Our starting design was an antibody Fv that sat against a largely helical surface of its target, a DUF1722 domain-containing protein from Bacillales. Every structure and every effect on binding here was computed, not measured.

The target sequence: MNERRLMEQLWSREKYRVMYHSQAHYDRIRETLKENPALSDIETLIGEAVRIPPTPGSVRNAVQHMWGYFKKEADDSEKQEYLRLVEGASSGTIREKELLQFLGELAVKYSAEYLLNSTILKQPPH

The starting design: VH: EVQLVQSGAEVKKPGESLKISCKGSGYDFTFYDIGWVRQMPGKGLEWMGIIYAGYSVTRYSPSFQGQVTISADKSITTAYLQWSSLKASDTAMYYCARRDFFLGFDYWGQGTLVTVSS VL: DIVMTQTPLSSPVTLGQPASISCRSSQSVEDDNGFKRLSWLQQRPGQPPRLLIYDVSNRFSGVPDRFSGSGAGTDFTLKISRVEAEDVGVYYCMQSLRPPDTFGGGTKVEIK

A model of the two together, with the target as the first chain:
Amino acid sequence: MNERRLMEQLWSREKYRVMYHSQAHYDRIRETLKENPALSDIETLIGEAVRIPPTPGSVRNAVQHMWGYFKKEADDSEKQEYLRLVEGASSGTIREKELLQFLGELAVKYSAEYLLNSTILKQPPH
Amino acid sequence: EVQLVQSGAEVKKPGESLKISCKGSGYDFTFYDIGWVRQMPGKGLEWMGIIYAGYSVTRYSPSFQGQVTISADKSITTAYLQWSSLKASDTAMYYCARRDFFLGFDYWGQGTLVTVSS
Amino acid sequence: DIVMTQTPLSSPVTLGQPASISCRSSQSVEDDNGFKRLSWLQQRPGQPPRLLIYDVSNRFSGVPDRFSGSGAGTDFTLKISRVEAEDVGVYYCMQSLRPPDTFGGGTKVEIK
């Protein structure tokens, strides 16, 4: 497996986790991938991103992007549950892990295989 | 190195229960899925179902829904396939395989032969 | 369910000659990010299946370069440029885009 393919696979697993921590690093990695980088360059940038504490804004941004996979398929009760969890996570009354677990459950239900592969859903933070 | 090691061959009678195992090693068990594949004597491969180990959730082929139970124990990196009541038509080779998002089934167990006869 | 249809059912070949196996999917196997979830498996007599090709055309580790995959749309091909005795077995295409994952019916390659 060549190094470019490994980079693409790594990025596919990590991009929502990076976005969860930092939109700026998400954007920088996307641009770096266009420049024929070394695998170690991408690994370093991902490592930098995950050391940045997530903010309510970066969390909401990442979960909204993942929610996009379900907007057409989710029923009204699932939409209401999503909104409740997003509000609770923003206000601190609900742990961010509960929101991420809900998205994982939807990814299983609706066969969103790309999201099921994403590390942010496979191993959500505390 | 990635390995999937399955439990040994079974000779059973109709109506008996059975639980066979698939132990994965050499990788992070929760980052990959485990699928089960049946091969009846002289026949092709049939996808039975999959367990998403990171989510502890299973999905079955419609042909096998209600016929078997797929489960896993993350603490010992082991997936299971079980029947509550075997039939003679369950006589087959059963493979577990690791499912990678990009590669499909990249590593396979050695197979568990299940023979069900009166 | 995505149906995978393989032809031929059996492919007897002369040692050292090429073999070609076709697989057709009933719908696209391409995900939203451009990855094609089409793989080829080899099952030698008495052995478990093993991965040969993934993403239509990429050889898995340890697979000889006489194996090549190609395809466009819903039509895919596995080629063996020069068949060796060890290549005898049954070859399956498989899609892993959308559960249930599905296999083709298999193509038996044998030396005539």

With each chain numbered sequentially, let's look at how they met. From CDR-H2, heavy Tyr52, Tyr55 and Val57 covered a nonpolar patch around target Val108 and Leu116. Heavy Phe31 lay by target Lys122 and Gln123. In CDR-H3, heavy Arg99 formed a salt bridge with target Glu113, while heavy Phe101 and Phe102 rested against target Tyr114 and Gln9, respectively. Light Asn33 also met target Tyr114, and light Asp55 paired with target Arg5.

Each round edited the best design so far, which I'll call the template, and was compared with it.

## Round 1: Heavy 28

Heavy D28T ranked lower than the template. The aspartate had only grazed target Gln123, and the variant could not be placed reliably on the target, so the contacts left the drop unexplained.

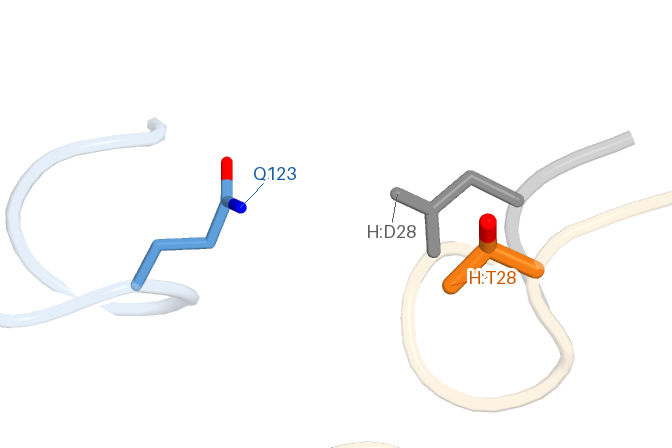
Heavy D28T beside target Gln123, with the old side chain gray, the new one orange and the target blue. Each close-up shows one of several predicted models, with close polar atoms joined by dashes; the description keeps to bonds found in a majority of the models.

## Round 2: Light 97

Light L97Y scored level with the template and was set aside. Leucine and tyrosine alike merely brushed target Glu113, so the larger ring apparently found little to do.

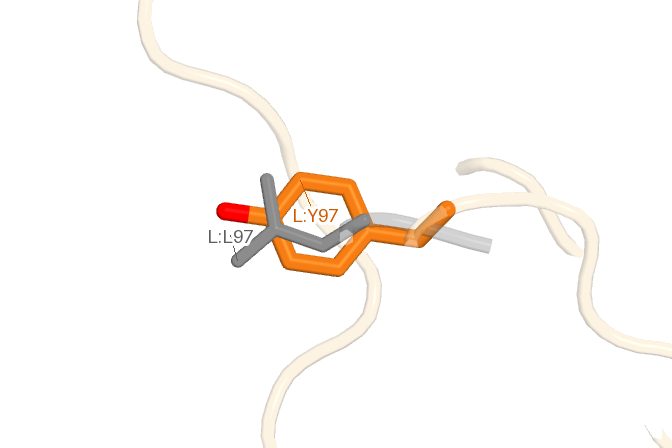
Light L97Y, with no target residue near enough to draw.

## Round 3: Light 33

Light N33H ranked higher and became the template. Histidine kept the contact with target Tyr114 and added a hydrogen bond to target Tyr69, while nearby light Phe35 also settled against Tyr114. A ring that can both stack and hydrogen-bond plausibly suited this pair of tyrosines.

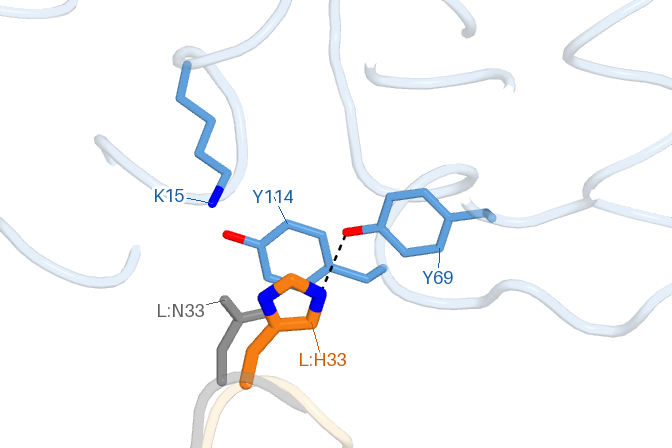
Light N33H among target Lys15, Tyr69 and Tyr114.

## Round 4: Heavy 32, 55 and 99

Heavy Y32E/Y55K/R99Y scored far below the template. Heavy Tyr32 had been peripheral, but Tyr55 had covered the nonpolar patch and hydrogen-bonded to the backbone of target Leu116 and Lys122, and heavy Arg99 had paired with target Glu113. The variant had no dependable pose. Putting a charge on that patch and removing the salt bridge were both plausible costs, which this round could not separate.

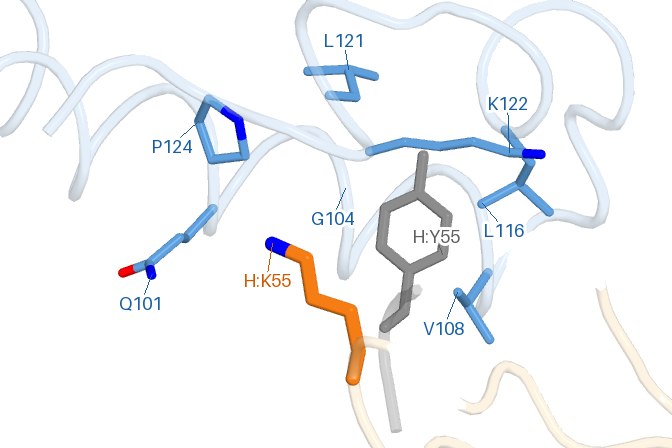
Heavy Y55K laid onto the earlier design's pose, near target Val108, Leu116, Leu121 and Lys122.

## Round 5: Heavy 31

With heavy F31Y, the ranking hardly moved, and the template stayed. Tyrosine kept the backbone hydrogen bond to target Lys122 and added a hydrogen bond to Gln123, but lost touch with Arg13 and Thr119. Light Phe35 also left target Tyr114, so gains and losses may have cancelled.

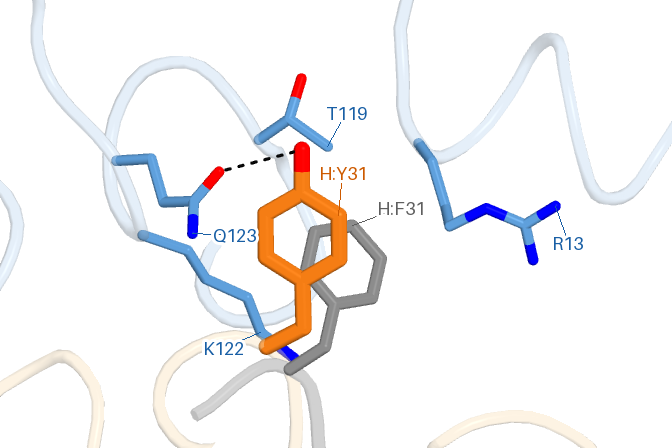
Heavy F31Y with target Arg13, Thr119, Lys122 and Gln123.

## Round 6: Heavy 59 and 99

Heavy R59E/R99P ranked far lower. Heavy Arg59 had hydrogen-bonded to target Ser111 and the backbone of Val108, and heavy Arg99 had supplied the salt bridge. No trustworthy pose emerged, so we can only infer: glutamate cannot donate those hydrogen bonds, and proline both removes a charge and constrains the loop.

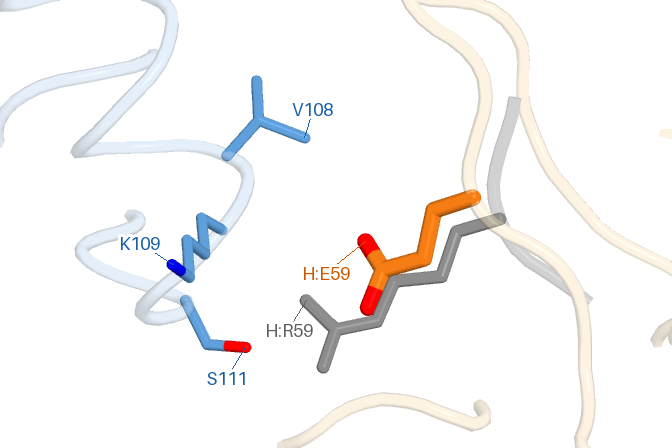
Heavy R59E near target Val108, Lys109 and Ser111.

## Round 7: Heavy 99 and 102

The pair heavy R99N/F102N scored below the template. Heavy Asn99 lost the salt bridge and found no lasting partner. Heavy Asn102 still met target Gln9 but gave up Ser12, which light Phe35 now touched. Short, neutral amides probably replaced too little of the original charge and surface, though neither edit was tested alone.

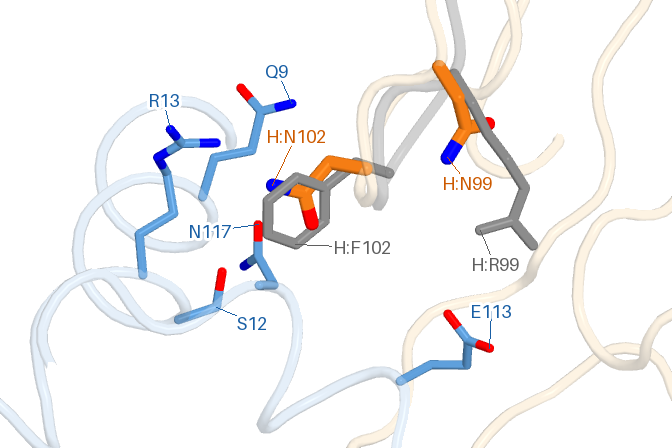
Heavy R99N/F102N with target Gln9, Ser12, Arg13 and Glu113.

## Round 8: Light 33

Light H33I ranked far lower than the template. Isoleucine still lay against target Tyr114, but the hydrogen bond to Tyr69 disappeared, as did light Phe35's contact with Tyr114. Those were the gains of round 3, which suggested that hydrophobic bulk alone did not satisfy this site.

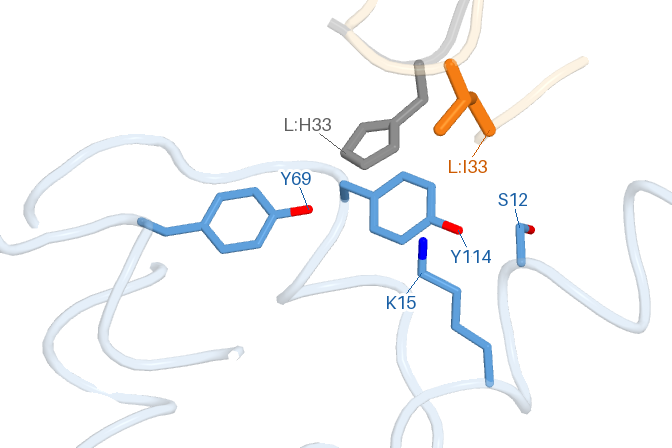
Light H33I among target Ser12, Lys15, Tyr69 and Tyr114.

## Round 9: Heavy 28 and 101

Next came heavy D28E/F101H, which ranked lower. In this template heavy Asp28 hydrogen-bonded to target Gln123, whereas glutamate scarcely reached it. Heavy His101 stayed against target Glu113 and Asn117 and gained a hydrogen bond to the Glu113 backbone, but both it and light Phe35 lost target Tyr114. The new bond apparently did not repay the combined losses.

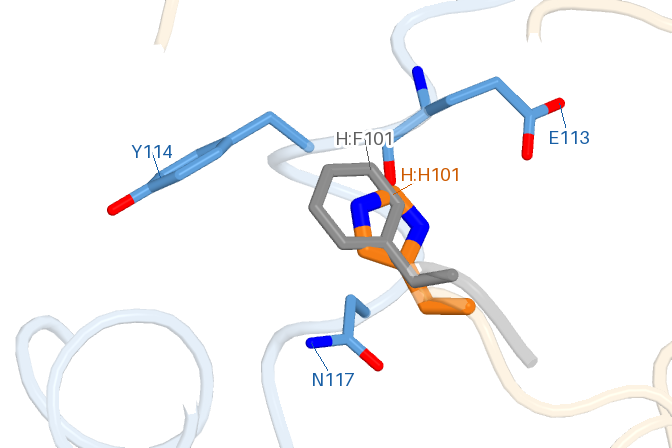
Heavy F101H beside target Glu113, Tyr114 and Asn117.

## Round 10: Heavy 57

Heavy V57L scored above the template and was carried forward. Valine had touched only target Val108, while leucine also reached Glu105. Its extra carbon likely let it cover the neighboring turn of the helix while staying nonpolar.

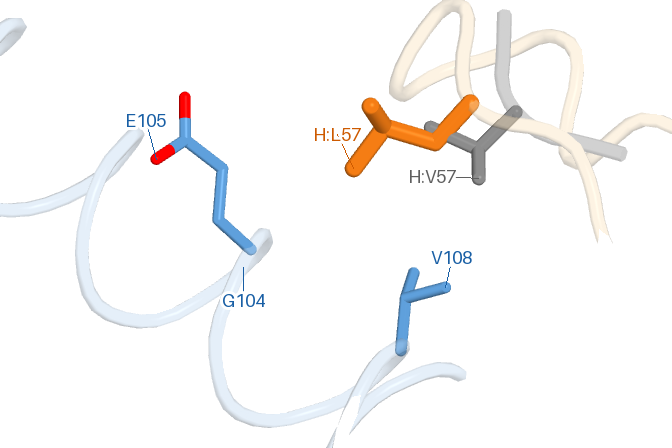
Heavy V57L with target Gly104, Glu105 and Val108.

## Round 11: Heavy 102 and light 97

Together, heavy F102H/light L97F ranked higher, and both entered the template. Histidine stayed against target Gln9, gave up Arg13 and hydrogen-bonded to Ser12. Light Phe97, like the leucine before it, only skimmed target Glu113, and light Asn58 gained contact with target Arg5. A polar ring on a polar surface was an appealing explanation, but the credit belonged to the pair.

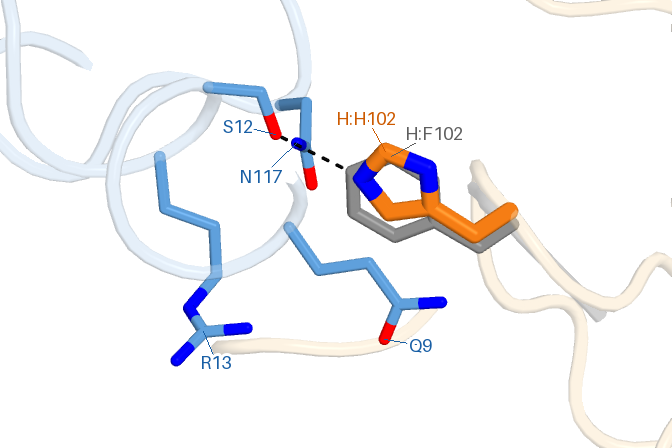
Heavy F102H near target Gln9, Ser12, Arg13 and Asn117.

## Round 12: Heavy 31

On the updated template, heavy F31Y ranked about the same and was not kept. Tyrosine retained the contacts with target Lys122, traded Gln123 for Arg13 and Thr119, and hydrogen-bonded to Asn117. Notice that an added hydrogen bond again brought no clear predicted benefit.

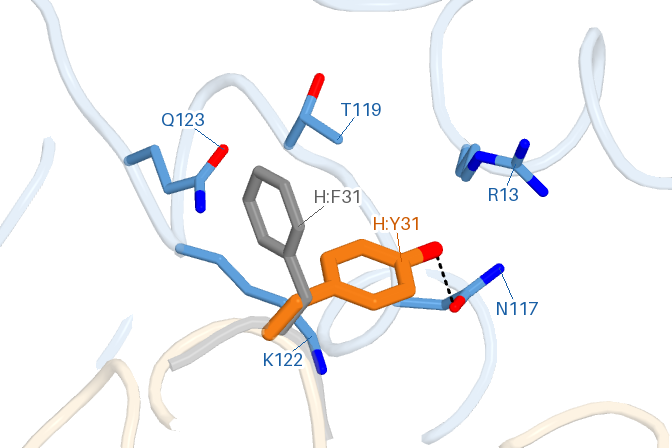
Heavy F31Y among target Arg13, Asn117, Thr119, Lys122 and Gln123.

## Round 13: Heavy 31 and 54, light 101

Heavy F31Y/G54L with light D101Y scored above the template and replaced it. Heavy Tyr31 made the same contacts as phenylalanine. Heavy Leu54 leaned on target Lys122, which glycine had hardly reached. Light Tyr101 hydrogen-bonded to target Glu113, whereas the aspartate had lacked a stable partner.

The neighbors adjusted too. Heavy Tyr55 gained target Gln101, Glu105 and Val108 but lost Leu121 and its bond to the Leu116 backbone, and heavy Tyr52 lost its bond to target Glu113. Added nonpolar surface, or replacing an acid near a glutamate, could have helped, but neither was isolated.

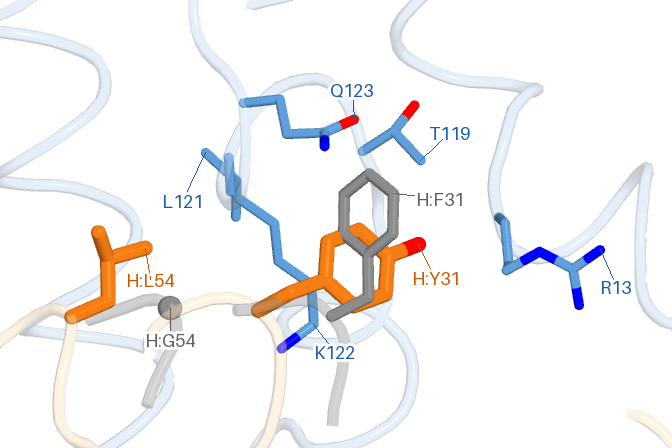
Heavy F31Y/G54L with target Thr119, Leu121, Lys122 and Gln123.

## Round 14: Heavy 28 and 58, light 99

Heavy D28T/T58A plus light P99L roughly tied with the template, which was retained. Heavy 28 lost its faint touch on target Gln123, heavy 58 remained disengaged, and light 99 stayed at the fringe of target Ser111 and Glu113. Heavy Tyr52 regained its bond to target Glu113 and heavy Arg59 rested against target Val108, without evident benefit.

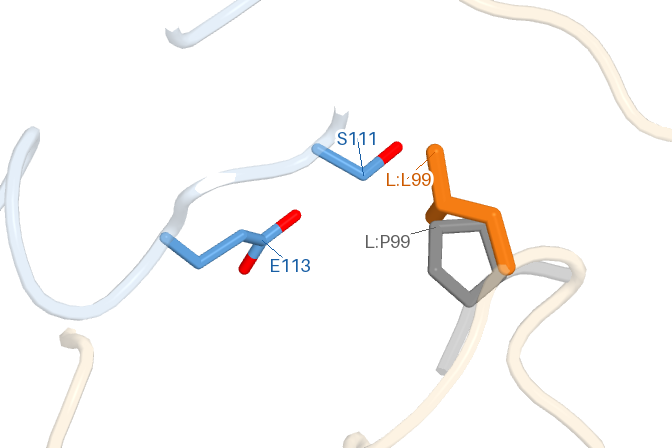
Light P99L near target Ser111 and Glu113.

## Round 15: Heavy 105, light 36 and 58

Heavy F105Y with light K36T/N58S left the ranking essentially unchanged, and none was adopted. Heavy 105 and light 36 had no persistent target contact before or after. Light 58 exchanged target Arg5 for a glancing touch on Met1, which light Tyr54 now also met, perhaps an even trade.

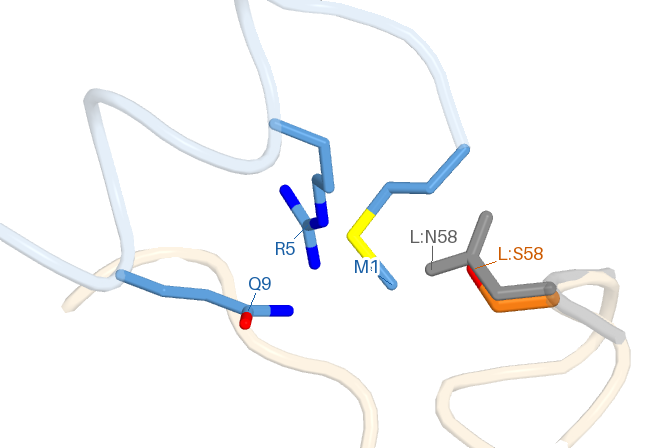
Light N58S beside target Met1, Arg5 and Gln9.

## Round 16: Light 99

On its own, light P99L scored on a par with the template and was left out. Leucine, like proline, only grazed target Ser111 and Glu113. Heavy Tyr52's bond to target Glu113 returned, again making little difference.

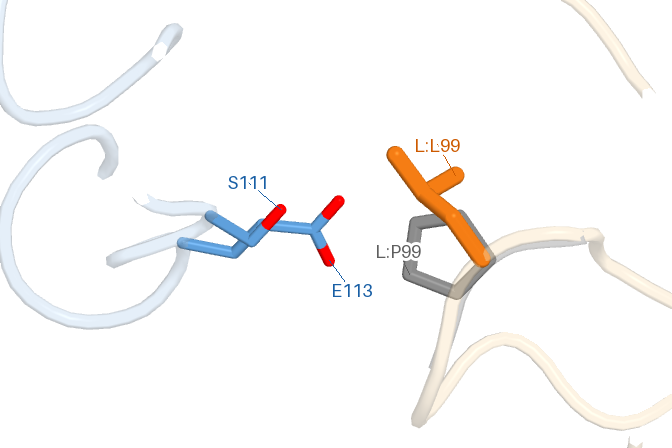
Light P99L with target Ser111 and Glu113.

## What the predictions favored

The best design came from round 13 and ranked far higher than the start, with a confidently predicted interface. It carried heavy F31Y/G54L/V57L/F102H and light N33H/L97F/D101Y.

Its sequence: VH: EVQLVQSGAEVKKPGESLKISCKGSGYDFTYYDIGWVRQMPGKGLEWMGIIYALYSLTRYSPSFQGQVTISADKSITTAYLQWSSLKASDTAMYYCARRDFHLGFDYWGQGTLVTVSS VL: DIVMTQTPLSSPVTLGQPASISCRSSQSVEDDHGFKRLSWLQQRPGQPPRLLIYDVSNRFSGVPDRFSGSGAGTDFTLKISRVEAEDVGVYYCMQSFRPPYTFGGGTKVEIK

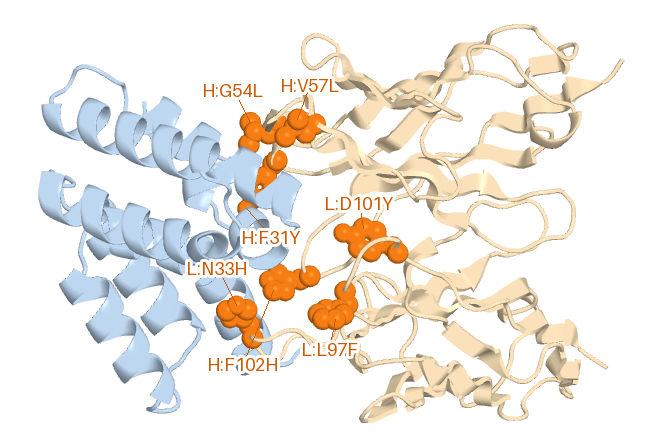
The whole final complex, with the target pale blue, the binder pale orange and side chains that differ from the start as orange spheres.

So what did this target want? The predictions favored aromatic and nonpolar cover from target Glu105 and Val108 across to Leu116 and Lys122, supplied by tyrosines at heavy 52 and 55 and leucines at heavy 54 and 57. Beside that patch they favored hydrogen-bond donors: heavy Arg59 for target Ser111 and the nearby backbone, and positively charged heavy Arg99 with light Tyr101 for target Glu113.

Around target Tyr114 they favored rings, namely heavy Phe101, light Phe35 and light His33. That histidine had clear single-edit support, although its bond to target Tyr69 was absent from the final model. Near the target's N-terminus, heavy His102 and light Asp55 offered polar partners to target Ser12 and Arg5.

The predictions argued against isoleucine at light 33 and against replacing heavy Arg99, though the latter always came with other edits. With that same caveat, they disfavored lysine at heavy 55, glutamate at heavy 59, histidine at heavy 101 and asparagine at heavy 102. Heavy 31 accepted either phenylalanine or tyrosine, and extra bulk alone at the fringe, as with light Tyr97 or Leu99, brought no predicted gain.